# Reshaping a minibinder against a cyanobacterial GGDEF domain

The target was a GGDEF domain-containing protein from Cyanobacteriota, and the sequence used may cover just one domain of it.

Target sequence: MQNHSLKQEILRDELTQLMNRRSLERELNQLSTTAIWRIQPIFSVIVCDIDYFKLVNDVYGHLIGDEVLQVLAQRLQGQLRRGTPAYRYGGEEFVVVLTETPLSQAVDVAERLRHTIRSTPIQTKVGLIDITASFGIAQQNISFDSSAWDVLKRADDALYEAKRQGRDRVYVLKPCLKRAED

The site centered on a helical stretch of the target carrying Leu55, Val56, Asp58, Val59 and Tyr60, bordered by loops holding Tyr52 and Ile129. All structures and outcomes described here were computed, and none was measured in an experiment.

Starting binder, 65 residues: MRVETNMSPELARRFIRLLKEAYKAGDRGAFDFLLRFFEAANGGLEYDWEYDEKEDDVYLWPKKR

Here is the predicted structure of the unmutated complex.
């Protein structure tokens, strides 16, 4: 006998109720299958990381850090179209997979997410906490991506650069701007 | 270590320790984040700061009296 509630727990992060890392891995593998890789509409990946989240934990402890994660997750999901999954990829990292979405539109989404996070303090039991987040984006490019995992890797590299450039920003690595199929 | 603040002494000491660690590591980004975070915890009141080499400590005081 299958338990539908148990399957949902396997696919969702208990703290934030976003899709979990295992669910992201399933989605990336599905997008990478030979049957659809070259014929599916172009997709984009956004990777988001909370700026200085370790310091929030160091100051207020993990319970407050968990409250920050929960509120941020709600805000991310609230800014996405219905049916667009958001994933908790790591402790303070989130991923959004935007199907049928070219790079320029994905950048617009990420900038909206960034603004929403920075403009409204997070209410916690210790008061209002201001945070920002950094974002890396990549669009599928079948000329040099062999799988959706390669797209995720490039988005992650862009995130690293966003943090190195001063955080609280969206970044896209070159040359992914030129390879989108018309 | 004395700081003019409404927060608990324990929380204040934690902020001061982390600020000192960031200062001594030369991590200006972490220091600036911690300072703004401290200011937000005090109702947005801006603070001046100084590292005292003699005491090996960071002092914080409100910018206005």
């Amino acid at each position: 006998m299958q338990n539908h509630s148990l399957k949902q727990e396997i696919l969702r992060d208990e703290l934030t109720q976003l899709m979990n890392r295992r669910s992201l891995e399933r989605e990336l593998n599905q997008l990478s299958t030979t049957a659809i890789w070259r014929i599916q509409p172009i997709f984009s990946v956004i990777v988001c990381d909370i700026d200085y989240f370790k310091l929030v934990n160091d100051v207020y402890g993990h319970l407050i850090g968990d409250e920050v994660l929960q509120v941020l997750a709600q805000r991310l999901q609230g800014q996405l179209r219905r049916g667009t999954p958001a994933y908790r990829y790591g402790g303070e990292e989130f991923v959004v997979v935007l199907t049928e979405t070219p790079l320029s539109q994905a950048v617009d989404v990420a900038e909206r997410l960034r603004h929403t996070i920075r403009s409204t303090p997070i209410q916690t039991k210790v008061g209002l906490i201001d945070i920002t987040a950094s974002f890396g984006i990549a669009q599928q490019n079948i000329s040099f991506d062999s799988s959706a995992w390669d797209v995720l890797k490039r988005a992650d590299d862009a995130l690293y650069e966003a943090k190195r450039q001063g955080r609280d920003r969206v970044y896209v690595l070159k040359p992914c701007l030129k390879r989108a199929e018309d | 270590m004395r700081v003019e603040t409404n927060m608990s002494p324990e929380l204040a000491r934690r902020f001061i320790r982390l600020l000192k660690e960031a200062y001594k590591a030369g991590d200006r980004g972490a220091f600036d984040f911690l300072l703004r975070f401290f200011e937000a915890a005090n109702g947005g009141l801006e603070y001046d700061w100084e590292y005292d080499e003699k005491e090996d400590d960071v002092y914080l005081w409100p910018k206005k009296r």

The binder met the site with two helices. From helix 1, Leu11 lay against the target's Tyr60, Phe15 against Val59, and Leu18 against Asp58 and Val59, while Arg14 leaned on Val59 and hydrogen-bonded to its backbone. From helix 2, Phe33 covered the target's Tyr52, Leu55 and Val56, Leu34 met Leu55, and Phe37 spanned Val56, Val59, Tyr60 and Ile129. Each round tested one replacement in the running best, which was initially this design.

## Round 1: L45Q

The predicted affinity with L45Q roughly equaled that of the running best. Position 45 lay in a binder loop, where neither the nonpolar leucine nor the polar glutamine kept up contact with the target. The starting design was retained.

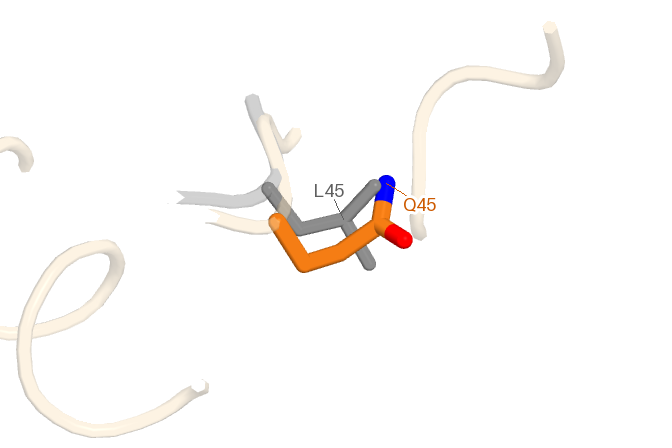
L45Q, with the old side chain in gray and the new one in orange; target residues, blue in these close-ups, are too distant to be drawn. The close-ups each come from a single predicted structure, whose polar contacts are dashed; the text follows the consensus of the predictions, so the two can differ.

## Round 2: A40R

A40R seemed to enhance predicted affinity greatly. Ala40, in binder helix 2, had only grazed the target's Asp130. Arginine lay along the target's Leu128 and formed a salt bridge with Asp130, and the backbone of binder Ala30 gained a hydrogen bond to target Tyr52. The longer side chain probably suited a patch beyond alanine's reach, where a nonpolar residue sat near an acidic one. A40R was carried forward.

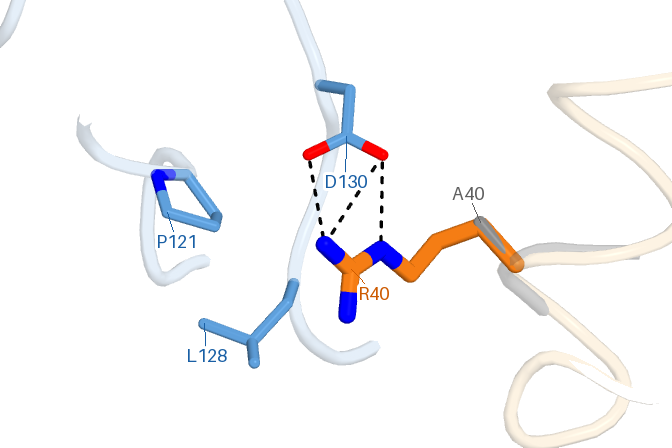
A40R with target residues Pro121, Leu128 and Asp130.

## Round 3: A41Y

The model indicated that A41Y severely weakened the interface with the target. Ala41, in helix 2, had made slight contact with the target's Tyr60. The tyrosine variant could not be placed on the target with confidence, so its contacts were unknown. A large ring may have needed more room than this position offered. Alanine stayed.

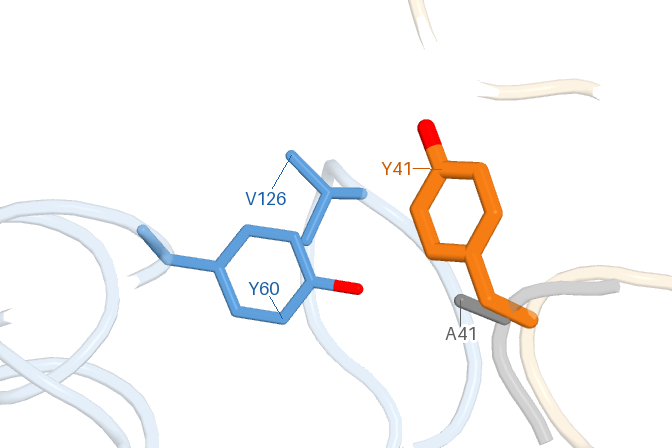
A41Y with target residues Tyr60 and Val126.

## Round 4: R40K

The R40K variant was computed to bind the target less strongly than the running best. Lysine kept the salt bridge and lay against the target's Asp130, but lacked arginine's contact with Leu128. The hydrogen bond from binder Ala30 to target Tyr52 also disappeared. Positive charge alone was apparently insufficient, and coverage of the nearby nonpolar surface may have mattered. Arg40 was kept.

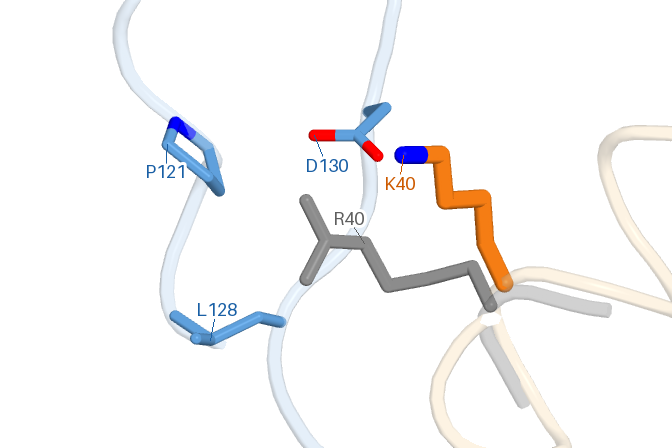
R40K with target residues Pro121, Leu128 and Asp130.

## Round 5: F37M

The predicted binding call for F37M was a gain. At this central helix 2 position, methionine preserved phenylalanine's contacts with the target's Val56, Val59 and Tyr60 but gave up Ile129. Elsewhere, binder Arg36 settled against target Asp130 and binder Arg40 reached target Pro121, while the backbone of binder Gly29 lost a hydrogen bond to target Tyr52.

A slimmer, flexible side chain may have let the helix sit better against the target's loop while still covering the hydrophobic patch. F37M joined A40R in the running best.

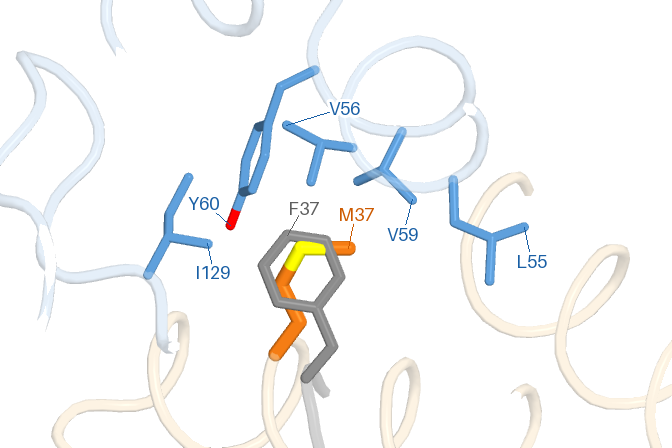
F37M with target residues Leu55, Val56, Val59, Tyr60 and Ile129.

## Round 6: M1P

The M1P variant was expected to bind about as well as the running best. Neither methionine nor proline at the binder's N-terminus engaged the target in a lasting way, so the rigid ring had little apparent bearing on the interface. Met1 remained.

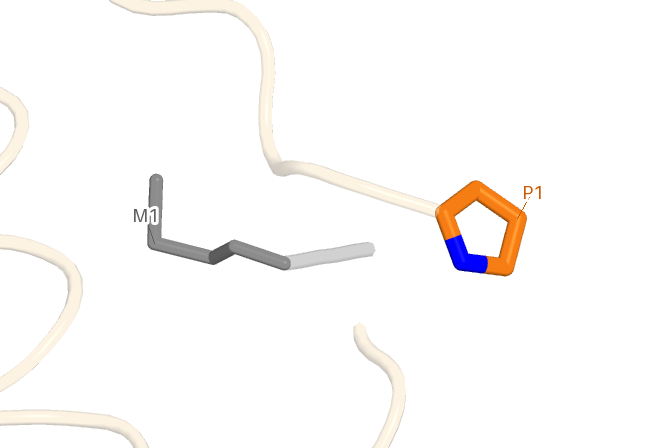
M1P, with the old binder laid onto the new pose and no target residue near enough to draw.

## Round 7: R36N

The modelled affinity with R36N approximately matched that of the running best. Arg36, in helix 2, had rested against the target's Asp130 and formed a salt bridge with it. Asparagine offered a hydrogen bond to the same residue instead. A neutral polar partner seemed adequate, perhaps because binder Arg40 already supplied a positive charge nearby. The replacement was not adopted.

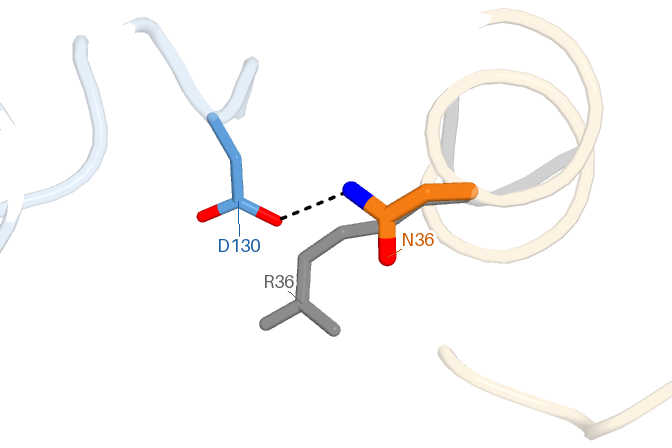
R36N with target residue Asp130.

## Round 8: E10A

E10A seemed to leave predicted affinity intact. Glu10 belonged to helix 1 but, unlike its neighbor Leu11, had no sustained contact with the target, and alanine made none either. The running best was unchanged.

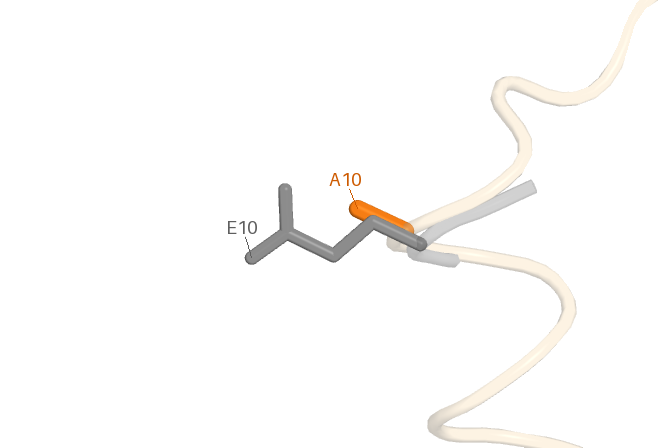
E10A, with no target residue close enough to be shown.

## Round 9: E50F

According to the model, E50F left the interface about as strong as before. Position 50 sat in the binder's first strand, and neither residue there held a contact with the target. The added aromatic ring presumably had no target surface to cover. Glu50 was retained.

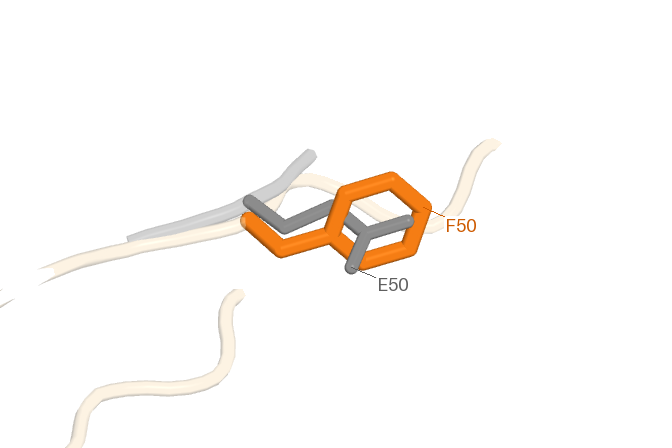
E50F, with no target residue within drawing range.

## Round 10: F33E

The F33E variant was predicted to bind far less strongly than the running best. Phe33, in helix 2, had nestled among the target's Tyr52, Leu55, Val56 and Ile131. Glutamate kept only Tyr52 and Leu55. Binder Ala30 also lost its packing against target Tyr52, as did binder Arg36 against target Asp130.

A restored hydrogen bond from the binder's Gly29 backbone to Tyr52 and a new contact between binder Met37 and target Leu55 did not compensate. The likely cost was trading a broad nonpolar ring for a carboxylate, which is hard to strip of water, in hydrophobic surroundings. Phe33 stayed.

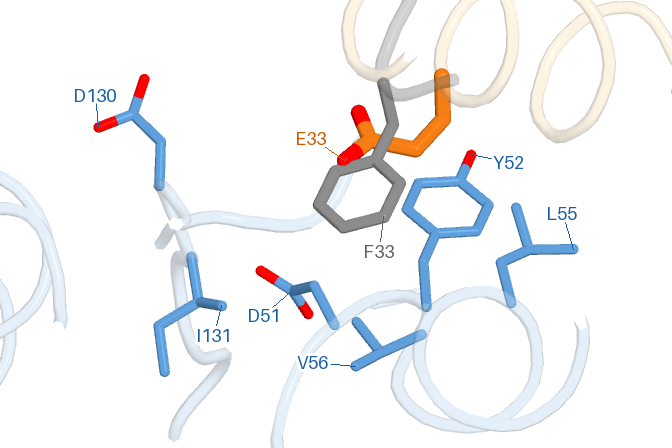
F33E with target residues Asp51, Tyr52, Leu55, Val56, Asp130 and Ile131.

## Round 11: S8P

The computed binding call for S8P was essentially no change. This loop position, just ahead of binder helix 1, stayed free of persistent target contact with either residue. Proline's restricted backbone appeared to be tolerated, but it was not carried forward.

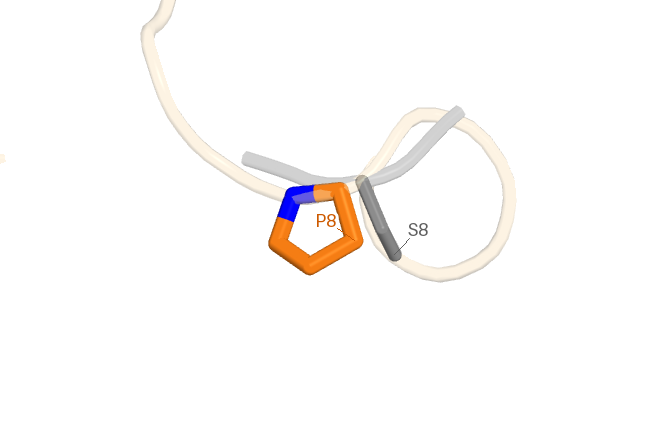
S8P, with no target residue near enough to appear.

## Round 12: E39N

The E39N variant was predicted to hold the target about as tightly as the running best. Neither side chain at this helix 2 position engaged the target consistently. The salt bridge between binder Arg36 and target Asp130 was lost, which, together with round 7, suggested that it was dispensable. Glu39 remained.

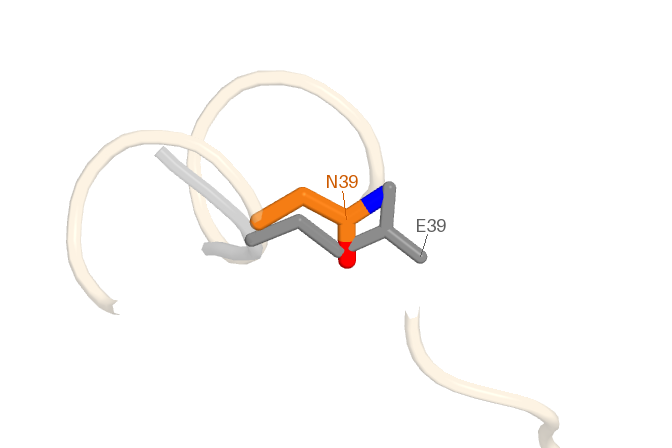
E39N, with no target residue close enough to draw.

## Round 13: R65Q

The affinity predicted with R65Q was level with that of the running best. The binder's C-terminal residue had no stable contact with the target before or after losing its positive side-chain charge. Arg65 was kept.

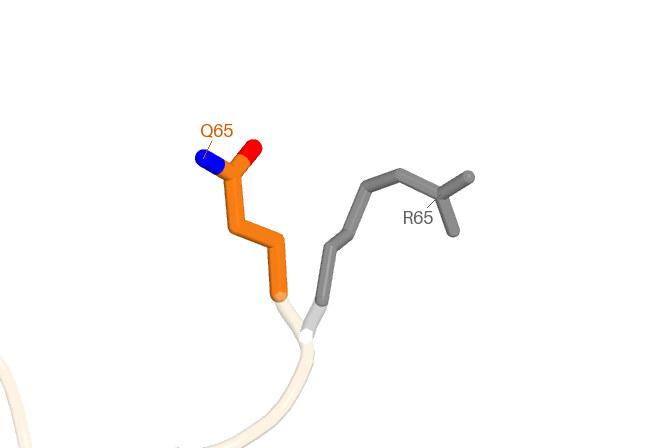
R65Q, with no target residue in drawing range.

## Round 14: D27Q

D27Q appeared to make little difference to modelled affinity. Asp27, in the loop preceding binder helix 2, had brushed the target's Tyr52, whereas glutamine made no lasting contact. That glancing touch probably contributed little. The running best stood.

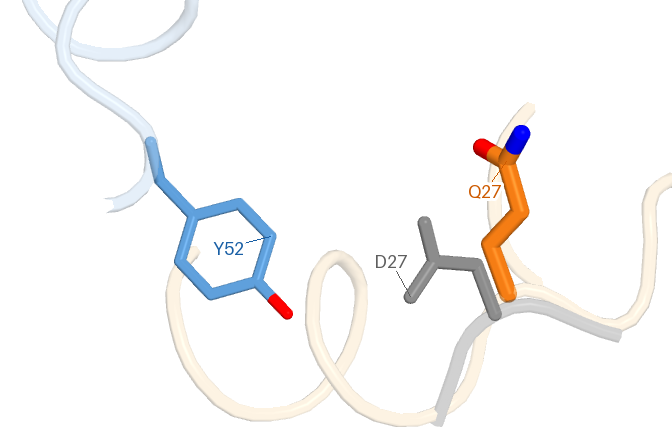
D27Q with target residue Tyr52.

## Round 15: L34D

In the model, L34D weakened the interface drastically. Leu34, in helix 2, had rested against the target's Leu55. With aspartate, no reliable binding arrangement emerged, leaving no contacts to interpret. A negative charge beside that hydrophobic surface was a plausible cause, as was aspartate's poor fit within helices. The replacement was discarded.

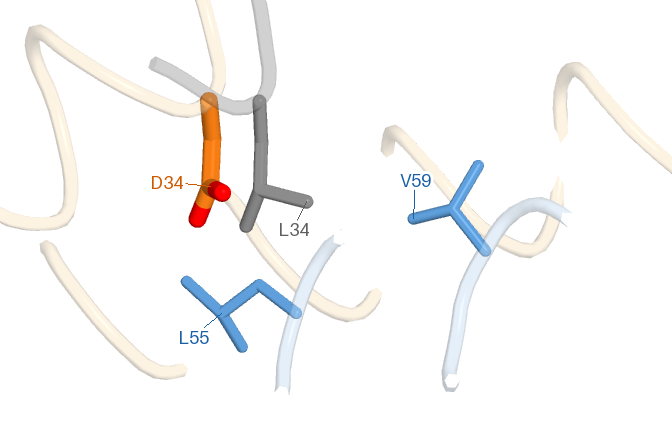
L34D with target residues Leu55 and Val59.

## Round 16: R40M

The R40M variant was computed to bind about as strongly as the running best. Arg40 had contacted the target's Pro121 and Leu128 and formed a salt bridge with Asp130. Methionine lay against all of these residues, without the salt bridge.

Alanine and lysine had both lacked the Leu128 contact and both fared worse than arginine, although they were compared before F37M was adopted. The series suggested that covering this nonpolar surface mattered more than charge. Arg40 was retained.

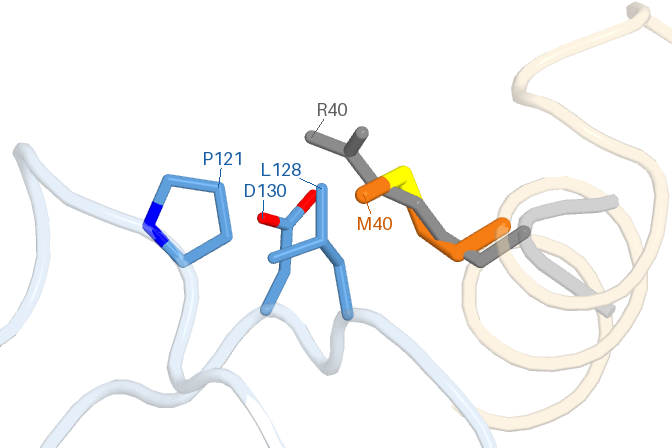
R40M with target residues Pro121, Leu128 and Asp130.

## Round 17: L34S

The predicted binding call for L34S was no appreciable change. Serine only skimmed the target's Leu55, where leucine had made firm contact, but binder Leu18 now reached Leu55 and may have compensated. Since a small polar residue was tolerated, the loss in round 15 probably reflected something particular to aspartate, such as its charge, more than the removal of leucine. Leu34 stayed.

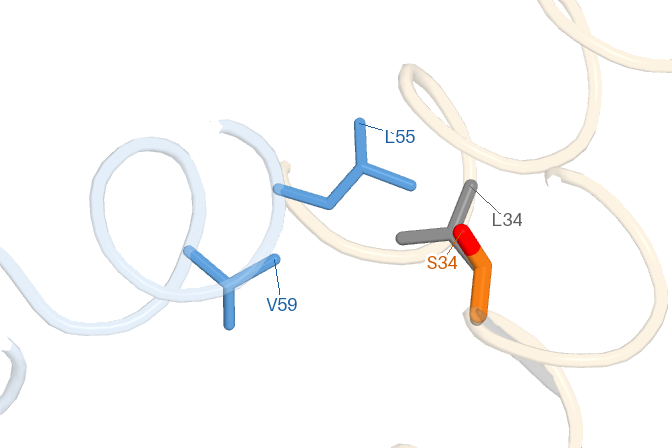
L34S with target residues Leu55 and Val59.

## Round 18: M37W

The M37W variant was expected to bind far less tightly than the running best. Tryptophan kept methionine's contacts with the target's Val56, Val59 and Tyr60, added Leu55 and Ile129, and hydrogen-bonded to the backbone of Asp130. Binder Asp27 also gained a hydrogen bond to target Tyr52. However, binder Phe33 lost the target's Leu55 and Val56 and now met Thr132.

The bulky indole seemed to win its contacts by displacing Phe33 from the hydrophobic patch. This fitted the order at position 37, where slender methionine outperformed both aromatic residues. Met37 was kept.

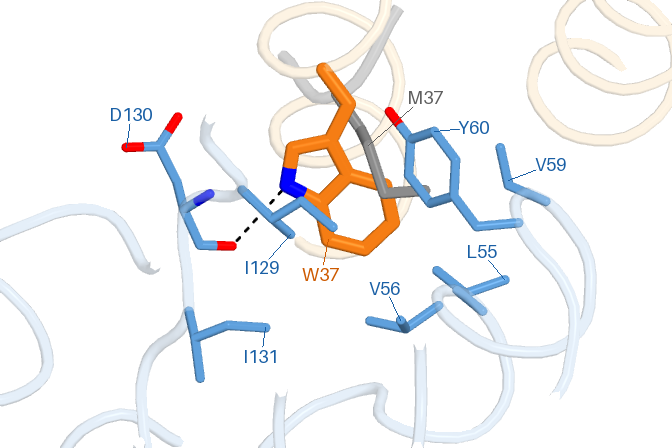
M37W with target residues Leu55, Val56, Val59, Tyr60, Ile129, Asp130 and Ile131.

## The resulting design

The best design overall carried A40R and F37M. It was predicted to bind far better than the starting design, and its interface was modelled with confidence.

Final sequence: MRVETNMSPELARRFIRLLKEAYKAGDRGAFDFLLRMFERANGGLEYDWEYDEKEDDVYLWPKKR

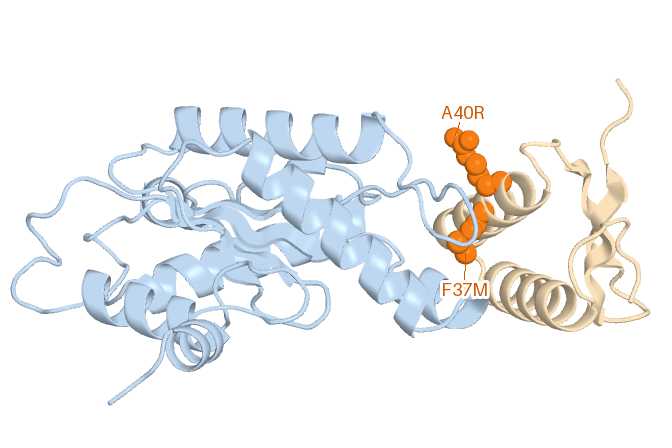
The whole final complex, with the target in pale blue, the binder in pale orange and the side chains that differ from the start as orange spheres.

## What this target wants from a binder

The predictions favored close nonpolar coverage of the target's Tyr52, Leu55, Val56, Val59 and Tyr60. Binder position 33 did well with phenylalanine, which also reached target Ile131, while position 37 did best with flexible methionine. Helix 1 completed this coverage through Leu11, Arg14, Phe15 and Leu18, including Arg14's hydrogen bond to the target's Val59 backbone, though these positions were never varied.

At binder position 40, the predictions favored a long side chain able to lie against the target's Pro121 and Leu128, with arginine and methionine performing alike. Position 36 accepted arginine or asparagine facing target Asp130, and position 34 accepted leucine or serine. Replacements at binder positions with little or no target contact of their own were mostly neutral.

The choices to avoid, by these predictions, were glutamate at 33 and aspartate at 34 beside the hydrophobic patch, tryptophan at 37, tyrosine in place of the small Ala41, and alanine or lysine at 40. Extra contacts from one bulky residue were no assurance of better predicted binding when a neighbor lost its place on the target.